Designing a minibinder for a Streptomyces DUF2750 protein

The target is a DUF2750 domain-containing protein from Streptomyces.

Target sequence: MPETQRNIASFSSAPNGWRVAIADTRDKELIIAPIVGWACLTSDAPYAHMGDGDLDPLVLWNNLNDPFVSLLSQTLDDWGSGSDKGRHHVHEILPPEHEPSQVPEGWSVRT

Starting minibinder sequence: SKDDPYELIKEPDEFIKEYSDEIKEALGDFDDIKELKSLMEEGDYVVIQFKNFLFVLILFNKELEIFKIKLN

A model of the two together, with the target as the first chain:
Amino acid sequence: MPETQRNIASFSSAPNGWRVAIADTRDKELIIAPIVGWACLTSDAPYAHMGDGDLDPLVLWNNLNDPFVSLLSQTLDDWGSGSDKGRHHVHEILPPEHEPSQVPEGWSVRT
Amino acid sequence: SKDDPYELIKEPDEFIKEYSDEIKEALGDFDDIKELKSLMEEGDYVVIQFKNFLFVLILFNKELEIFKIKLN
């Protein structure tokens, strides 16, 4: 894994109620957490020419044991290292007041 | 990864004194951290951008947690 740090060049706040739903395929759980905003990363990242204009949700993980804030792309990379490769993926980006769609049978939802 | 994008503010009381004008603009008047918490419900958060920093304030487990994120 490259040791490239993601730097936020600009940030646009999200309206209240936007969330991301992350599938944990090992624990069969959707983890739903607030999106606080949308970050545009700096062009000095090694992938700037491959994804100009892509927005990265800044997520407040407020439903785990301790709260933390992270870029979604970084969190997915961190959570997918080693034996956990492919364990987590984005299930859905949820607008305000929407419920997650197509929740797999037998899965739990953590809000 | 070892590249956490935030720093946890160790002294929330000192932070709210230093950035009181910015917080009041977002949440309304308060005189101290107790009043500030009363303006929030559990899990509420506020985002403040000042200079090249983004601050995320959250009321979590009845305590104010403040995350500082550097913007470039």
């Amino acid at each position: 894994m490259p040791e490239t740090q993601r730097n936020i060049a600009s940030f646009s706040s999200a309206p209240n109620g936007w969330r991301v739903a992350i599938a944990d395929t090992r624990d069969k759980e959707l983890i739903i957490a607030p999106i606080v905003g949308w970050a545009c990363l700096t062009s000095d990242a090694p992938y700037a020419h491959m994804g100009d204009g892509d927005l990265d949700p800044l997520v407040l993980w407020n439903n785990l044991n301790d709260p933390f804030v992270s870029l979604l792309s970084q969190t997915l990379d961190d959570w997918g290292s080693g034996s956990d490769k492919g364990r987590h993926h984005v299930h859905e980006i949820l607008p305000p007041e929407h419920e997650p769609s197509q929740v797999p049978e037998g899965w739990s939802v953590r809000t | 990864s070892k590249d956490d994008p935030y720093e946890l503010i160790k002294e929330p009381d000192e932070f709210i004194k230093e950035y009181s004008d910015e917080i009041k603009e977002a949440l309304g008047d308060f005189d101290d951290i107790k009043e500030l918490k009363s303006l929030m419900e559990e899990g509420d958060y506020v985002v403040i951008q000042f200079k090249n920093f983004l601050f995320v304030l959250i009321l979590f487990n009845k305590e104010l947690e403040i995350f500082k994120i550097k913007l470039n």

All structures and binding outcomes here are computational predictions, and none has been measured.

1. Problem: Is the P5N variant predicted to bind the target better than the starting design? Solution: Yes, it is a predicted improvement. The binder's P5, in a loop, has no steady contact with the target, whereas N5 hydrogen-bonds to target N7. Binder V47 also gains contact with target V36. The benefit plausibly comes from asparagine's amide, which offers hydrogen bonding that a proline side chain cannot. P5N is carried forward.

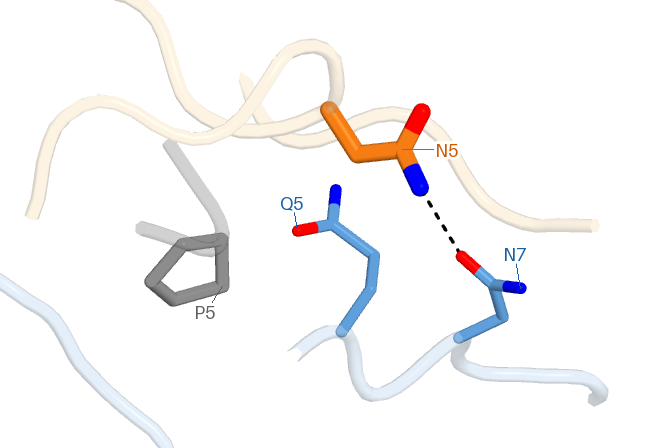
P5N near target Q5 and N7, with the old binder laid onto the new pose, the old side chain in gray, the new one in orange and target residues in blue. Here and below, any dashes link polar atoms that lie close in one sampled model; a bond that most other predictions lack is treated as absent in the text.

2. Problem: If we introduce F60R, should we expect an improvement on the best design so far? Solution: No, expect a decline. The binder's F60, in strand 3, rests against target P67. Arginine keeps that contact and adds a hydrogen bond to the backbone of target L64. That bond apparently does not make up for exchanging an aromatic ring, a good partner for proline, for a flexible, charged chain. F60 stays.

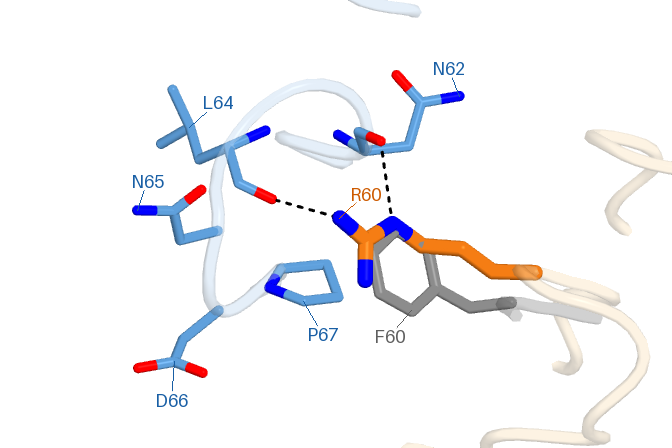
F60R with target N62, L64, N65, D66 and P67.

3. Problem: Suppose N5Q is introduced into the binder. What happens to its predicted binding? Solution: It probably weakens. The longer side chain gives up the hydrogen bond to target N7 and lies against the target's own Q5. Binder K2 gains a salt bridge with target D78, but this does not rescue the variant. Since glutamine and asparagine carry the same amide, reach seems to matter in this loop. N5 stays.

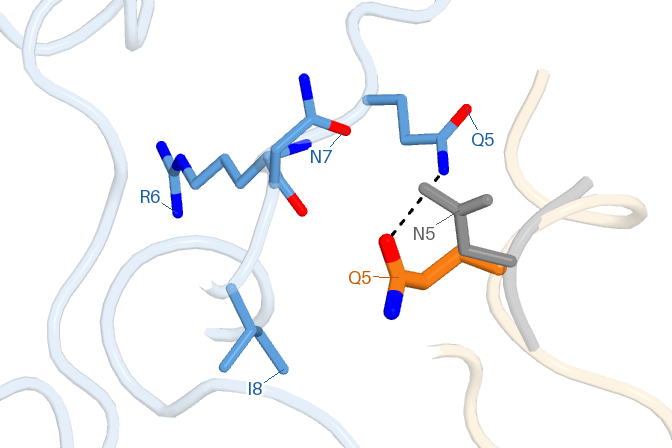
The binder's N5Q mutation beside target Q5, R6, N7 and I8.

4. Problem: Is the F60L variant an improvement over the best design so far? Solution: No, it is predicted to be a step backward. Leucine still meets target P67 and also touches target N62, so no lost contact accounts for the decline. A flat ring may simply fit this proline better than a branched aliphatic chain does. The binder keeps F60.

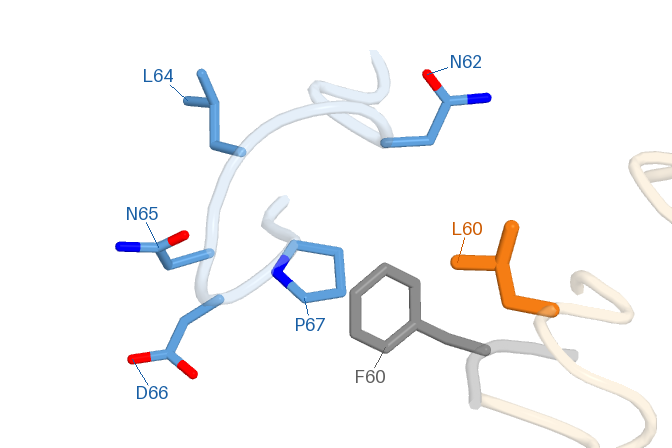
F60L with target N62, L64, N65, D66 and P67.

5. Problem: If we introduce Y45S, should we expect the binder to improve? Solution: No, expect a large decline. The binder's Y45, in strand 2, covers target P34, V36 and L60. Of these, serine reaches only V36, though it forms hydrogen bonds with target S13 and the V36 backbone. The pose changes: binder E42 and D44 hydrogen-bond to target N16, binder V47 moves from target V36 to S12, and binder F60 leaves target P67. The new polar contacts seem a poor substitute for covering a hydrophobic patch. Y45 stays.

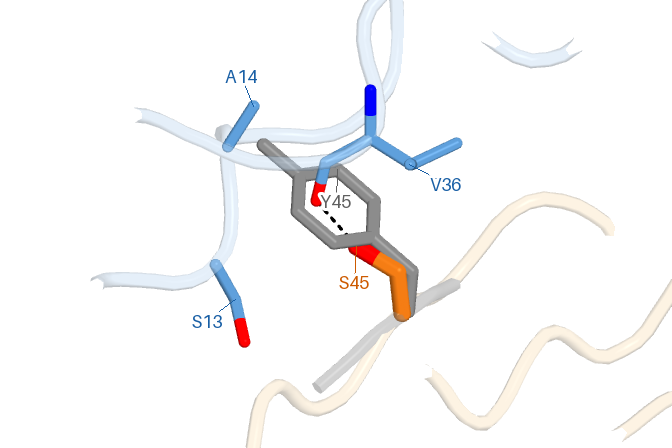
Y45S near target S13, A14 and V36, with the old binder laid onto the new pose.

6. Problem: Suppose the binder carries N5H. How does its modelled binding respond? Solution: It probably weakens. Histidine leans against target F68 in place of hydrogen-bonding to target N7, and binder I69 loses contact with target V69. As with glutamine, a larger polar residue finds a different partner, which suggests that asparagine's short amide suits this spot. The mutation is dropped.

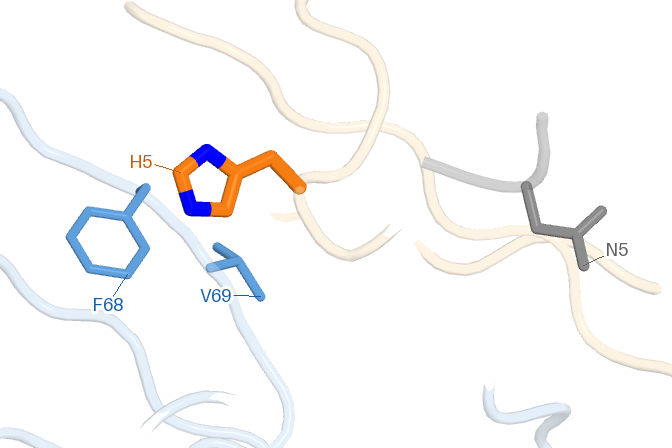
N5H near target F68 and V69, with the old binder laid onto the new pose.

7. Problem: Does the L54A variant improve on the best design so far? Solution: No, the prediction is a step backward. The binder's L54, in strand 3, sits against target F11, while alanine makes no lasting contact. Elsewhere, binder N5 gains a hydrogen bond to the backbone of target R6 and touches target I8, and binder Y6 meets target L58. Losing leucine's nonpolar bulk beside the phenyl ring probably outweighs these gains. L54 stays.

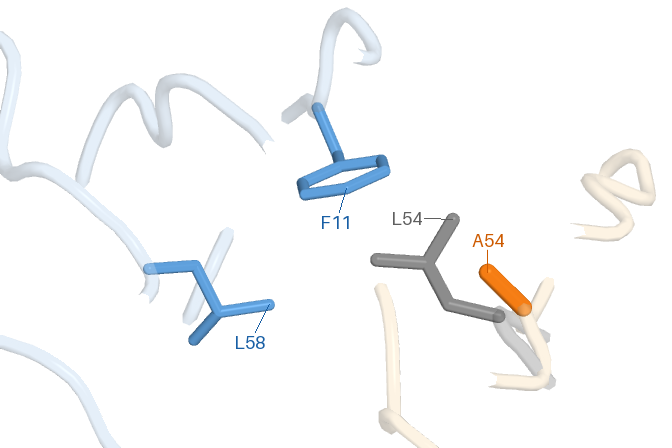
L54A with target F11 and L58.

8. Problem: If we introduce I58V, should we expect a better binder? Solution: Yes, an improvement is expected. At this strand 3 position, isoleucine and valine both contact target L60. The visible gain is nearby, where binder F60 now touches target N62. Removing a methyl group may let that ring settle differently, although this does not show that the site needs a small residue. I58V joins P5N in the best design so far.

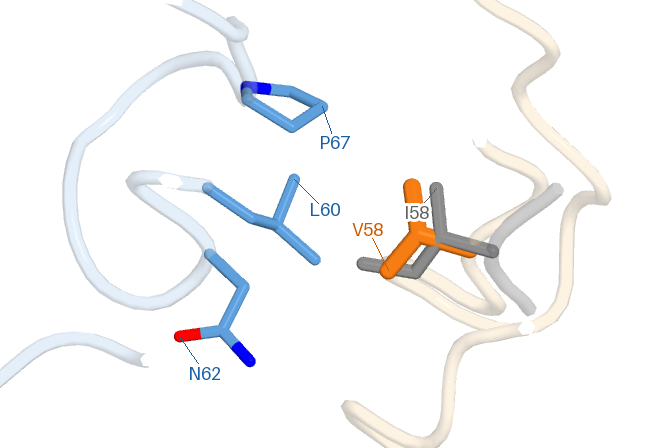
I58V with target L60, N62 and P67.

9. Problem: Suppose Y45S is introduced now that the binder has V58. What happens to its predicted binding? Solution: It probably weakens a great deal. Serine retains target V36 but loses the contacts that tyrosine makes with target P34 and L60. The binder repositions, its V56 moving from target V69 to V36 and its I69 also leaving target V69. A large decline in both backgrounds suggests that the tyrosine helps anchor the pose. Y45 is retained.

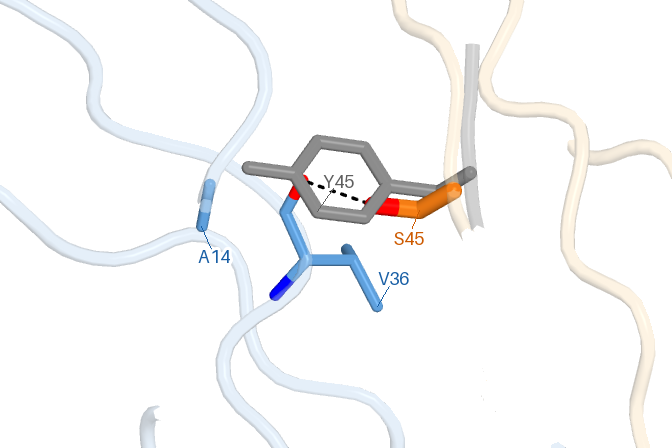
Y45S near target A14 and V36, with the old binder laid onto the new pose.

10. Problem: Is the variant with K2E and F60D an improvement over the best design so far? Solution: No, it is a predicted step backward. The binder's loop residue K2 only grazes target E3, and glutamate there finds no stable partner. Binder F60 lies along target N62, N65, D66 and P67, of which aspartate keeps only P67. Lost packing and a negative charge near target D66 are plausible causes, but neither mutation is tested alone. Both are dropped.

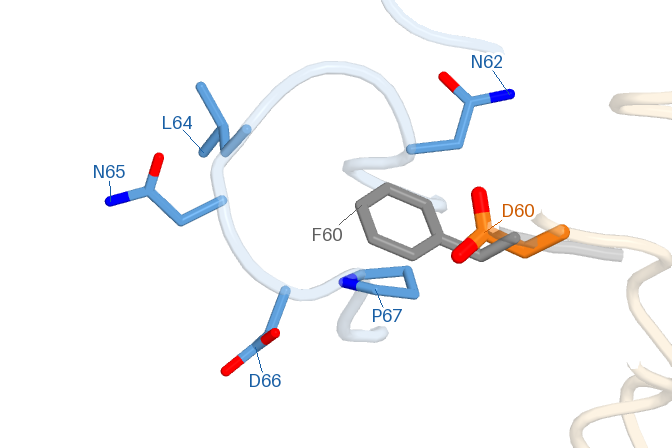
F60D with target N62, L64, N65, D66 and P67.

11. Problem: If we introduce Y6W and I69L together, should we expect the binder to improve? Solution: No, expect a steep decline. In strand 1, binder Y6 lightly brushes target I8, L58, V69, S70 and L71. Tryptophan instead presses on target F68 and V69 and hydrogen-bonds to the V69 backbone. In strand 4, I69L trades target V69 for target I8 and L58. Binder N5 also loses its hydrogen bond to target N7. The rearranged packing may disturb the neighboring loop, though the effects of the two mutations cannot be separated. Neither is kept.

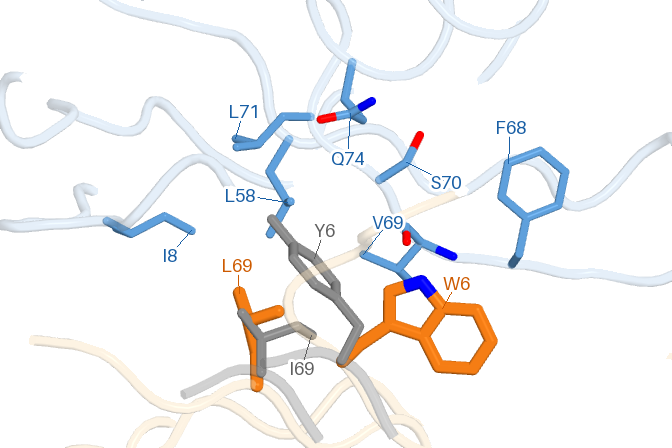
Y6W and I69L with target I8, L58, F68, V69, S70, L71 and Q74.

12. Problem: Suppose F67W is introduced. What becomes of the computed binding? Solution: It probably weakens. The binder's F67, in strand 4, spans target P67, F68 and V69. Tryptophan holds on to the latter two but loses the proline. Its larger ring system may fit less neatly against this nonpolar stretch of target strand. F67 stays.

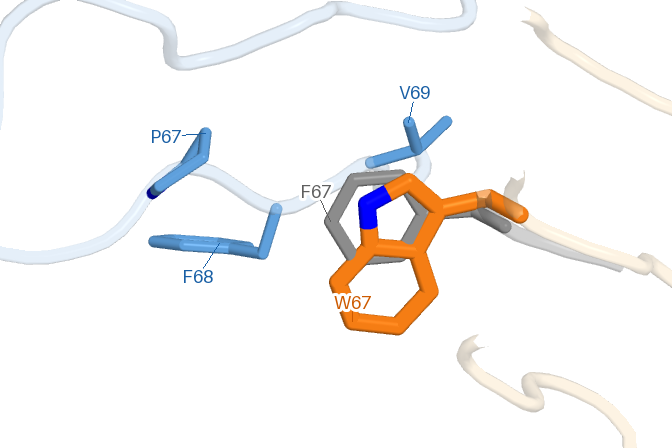
F67W with target P67, F68 and V69.

13. Problem: With V58 now in the binder, is the L54A variant an improvement over the best design so far? Solution: No, it is again a predicted step backward. This time alanine still touches target F11. Binder Q49 also reaches that ring and binder I69 meets target L58, while binder N5 loses its hydrogen bond to target N7. Alanine fares worse whether or not it reaches target F11, suggesting that a methyl group covers too little of the ring. L54 is retained.

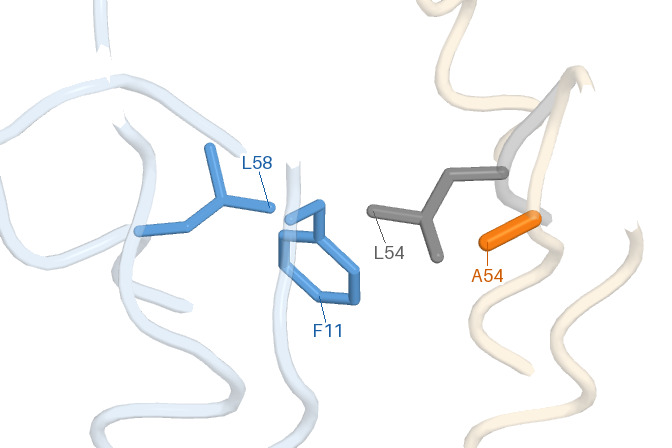
L54A beside target F11 and L58.

14. Problem: If we introduce K2M and Y45E, should we expect an improvement? Solution: No, expect a large decline. Beforehand, binder K2 skims target E3 and binder Y45 covers target P34, V36 and L60. Afterward, the binder cannot be placed reliably on the target, so there are no new contacts to interpret. A carboxylate facing a hydrophobic patch is the likelier culprit, given how poorly Y45S fares, but K2M may contribute. Both are discarded.

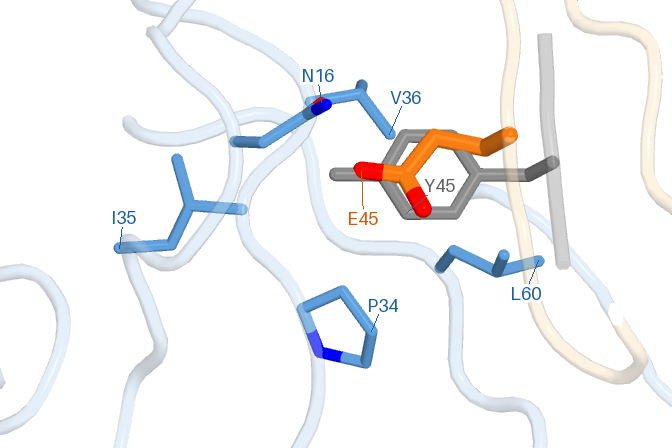
Y45E with target N16, P34, I35, V36 and L60.

15. Problem: Suppose K2L and V56L are introduced together. What happens to predicted binding? Solution: It probably weakens sharply. K2L gives up a faint contact with target E3 and makes no steady new one. In strand 3, binder V56 contacts target V69, and leucine keeps this while adding target V36. These contacts do not explain so large a drop. Leucine might crowd the interface or suit the strand less well than beta-branched valine, but its effect is not isolated. Neither mutation is carried forward.

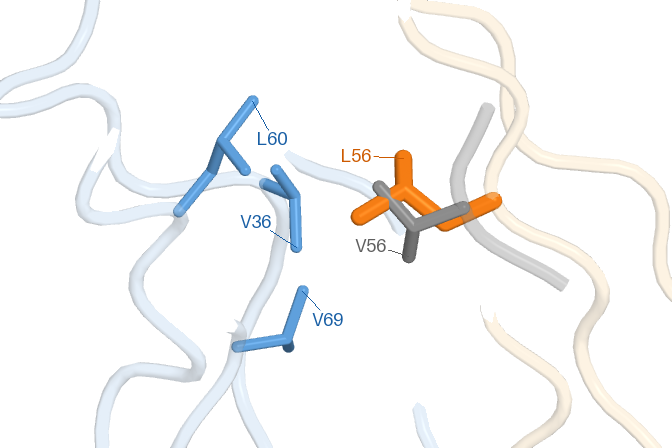
V56L with target V36, L60 and V69.

16. Problem: Is the variant with D3H and F67M better than the best design so far? Solution: No, it is predicted to be worse. Binder position 3, in a loop, has no consistent target contact with either residue. Methionine at binder position 67 meets target P67, F68 and V69, just as phenylalanine does. However, the binder moves, bringing its Y6 onto target F68 and breaking the hydrogen bond from its N5 to target N7. That movement may be the cost, and either mutation could cause it. Both are dropped.

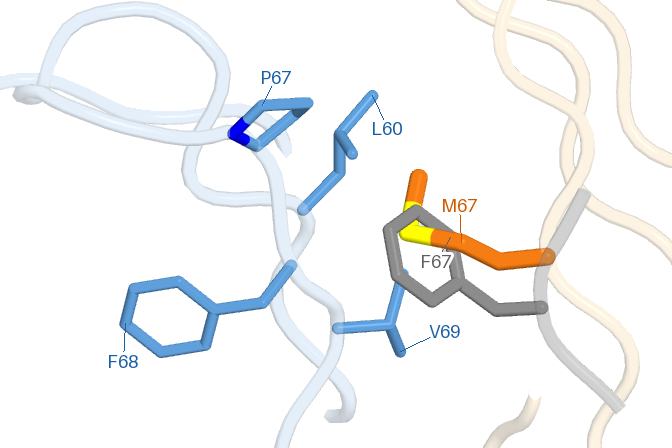
F67M with target L60, P67, F68 and V69.

17. Problem: If we introduce F67L, should we expect the binder to improve? Solution: No, expect no meaningful change. Leucine keeps target F68 and V69 but lets go of P67, and the pose adjusts. Binder N5 leaves target N7 to touch target S70 and hydrogen-bond to the backbone of target L71, while binder Y6 gains target F68. Binder V56 loses target V69, and binder N72 loses its backbone hydrogen bond with target I8. Gains and losses appear to balance, so losing target P67 is unlikely to be the whole explanation for F67W. F67 stays.

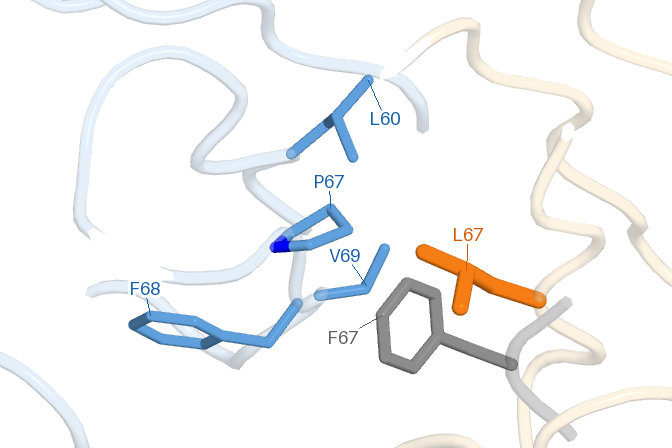
F67L with target L60, P67, F68 and V69.

18. Problem: Suppose Y6F and V58W are introduced into the binder. What happens to its predicted binding? Solution: It likely improves a great deal. Where binder Y6 makes only glancing contacts, F6 settles against target L58, V69 and S70. Binder W58 keeps valine's contact with target L60 and extends to target W61 and P67. New hydrogen bonds join binder S1 to target D78 and binder N5 to the backbone of target R6, and binder I69 reaches target L58. Meanwhile, binder V56 loses target V69 and binder F67 loses target P67. Removing the hydroxyl may ease the ring into a nonpolar site, and the indole may fill spare room, but neither mutation can be credited alone. Both are kept.

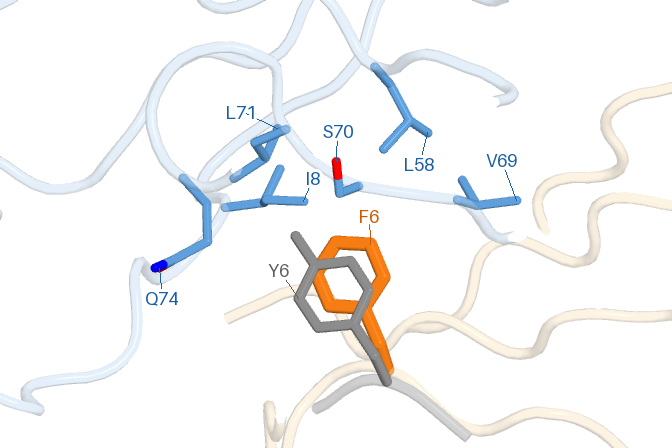
Y6F with target I8, L58, V69, S70, L71 and Q74.

The best design overall carries P5N, Y6F and I58W, the last reached by way of valine. It is predicted to bind far better than the starting design, and its interface is modelled with confidence.

Final sequence: SKDDNFELIKEPDEFIKEYSDEIKEALGDFDDIKELKSLMEEGDYVVIQFKNFLFVLWLFNKELEIFKIKLN

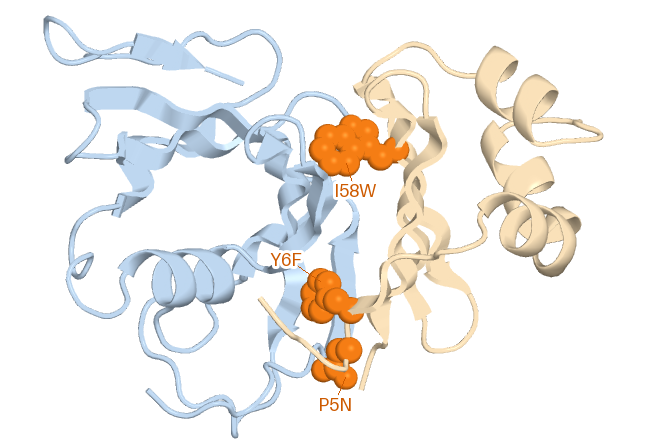
The whole final complex, with the target in pale blue, the binder in pale orange and the side chains that differ from the start as orange spheres.

For this target, the predictions favor a sheet of hydrophobic and aromatic side chains, with hydrogen bonds supplied by the ends of the binder chain. On the binder, Y45 covers target P34, V36 and L60, V47 meets target F11 and V36, and L54 adds bulk against target F11. Binder position 60 does best with phenylalanine, lying along target N62, N65 and P67. Phenylalanine at binder position 6 and tryptophan at 58 are favored as a pair, facing target L58 and V69 and target L60 and W61 respectively. Binder position 67, over target F68 and V69, does about equally well with phenylalanine or leucine in the background tested. At the edge, binder position 5 favors asparagine, which hydrogen-bonds to target N7 and the R6 backbone, while binder S1 bonds to target D78 and binder N72 to target N7 and I8.

The predictions argue against serine at binder position 45, alanine at 54, arginine or leucine at 60, glutamine or histidine at 5, and tryptophan at 67. Y45E, F60D, V56L, F67M, Y6W and I69L also merit caution, although each is seen only alongside another mutation. An added hydrogen bond or salt bridge does not by itself signal a better design, and the favored variants make their gains while keeping the target's hydrophobic patches covered.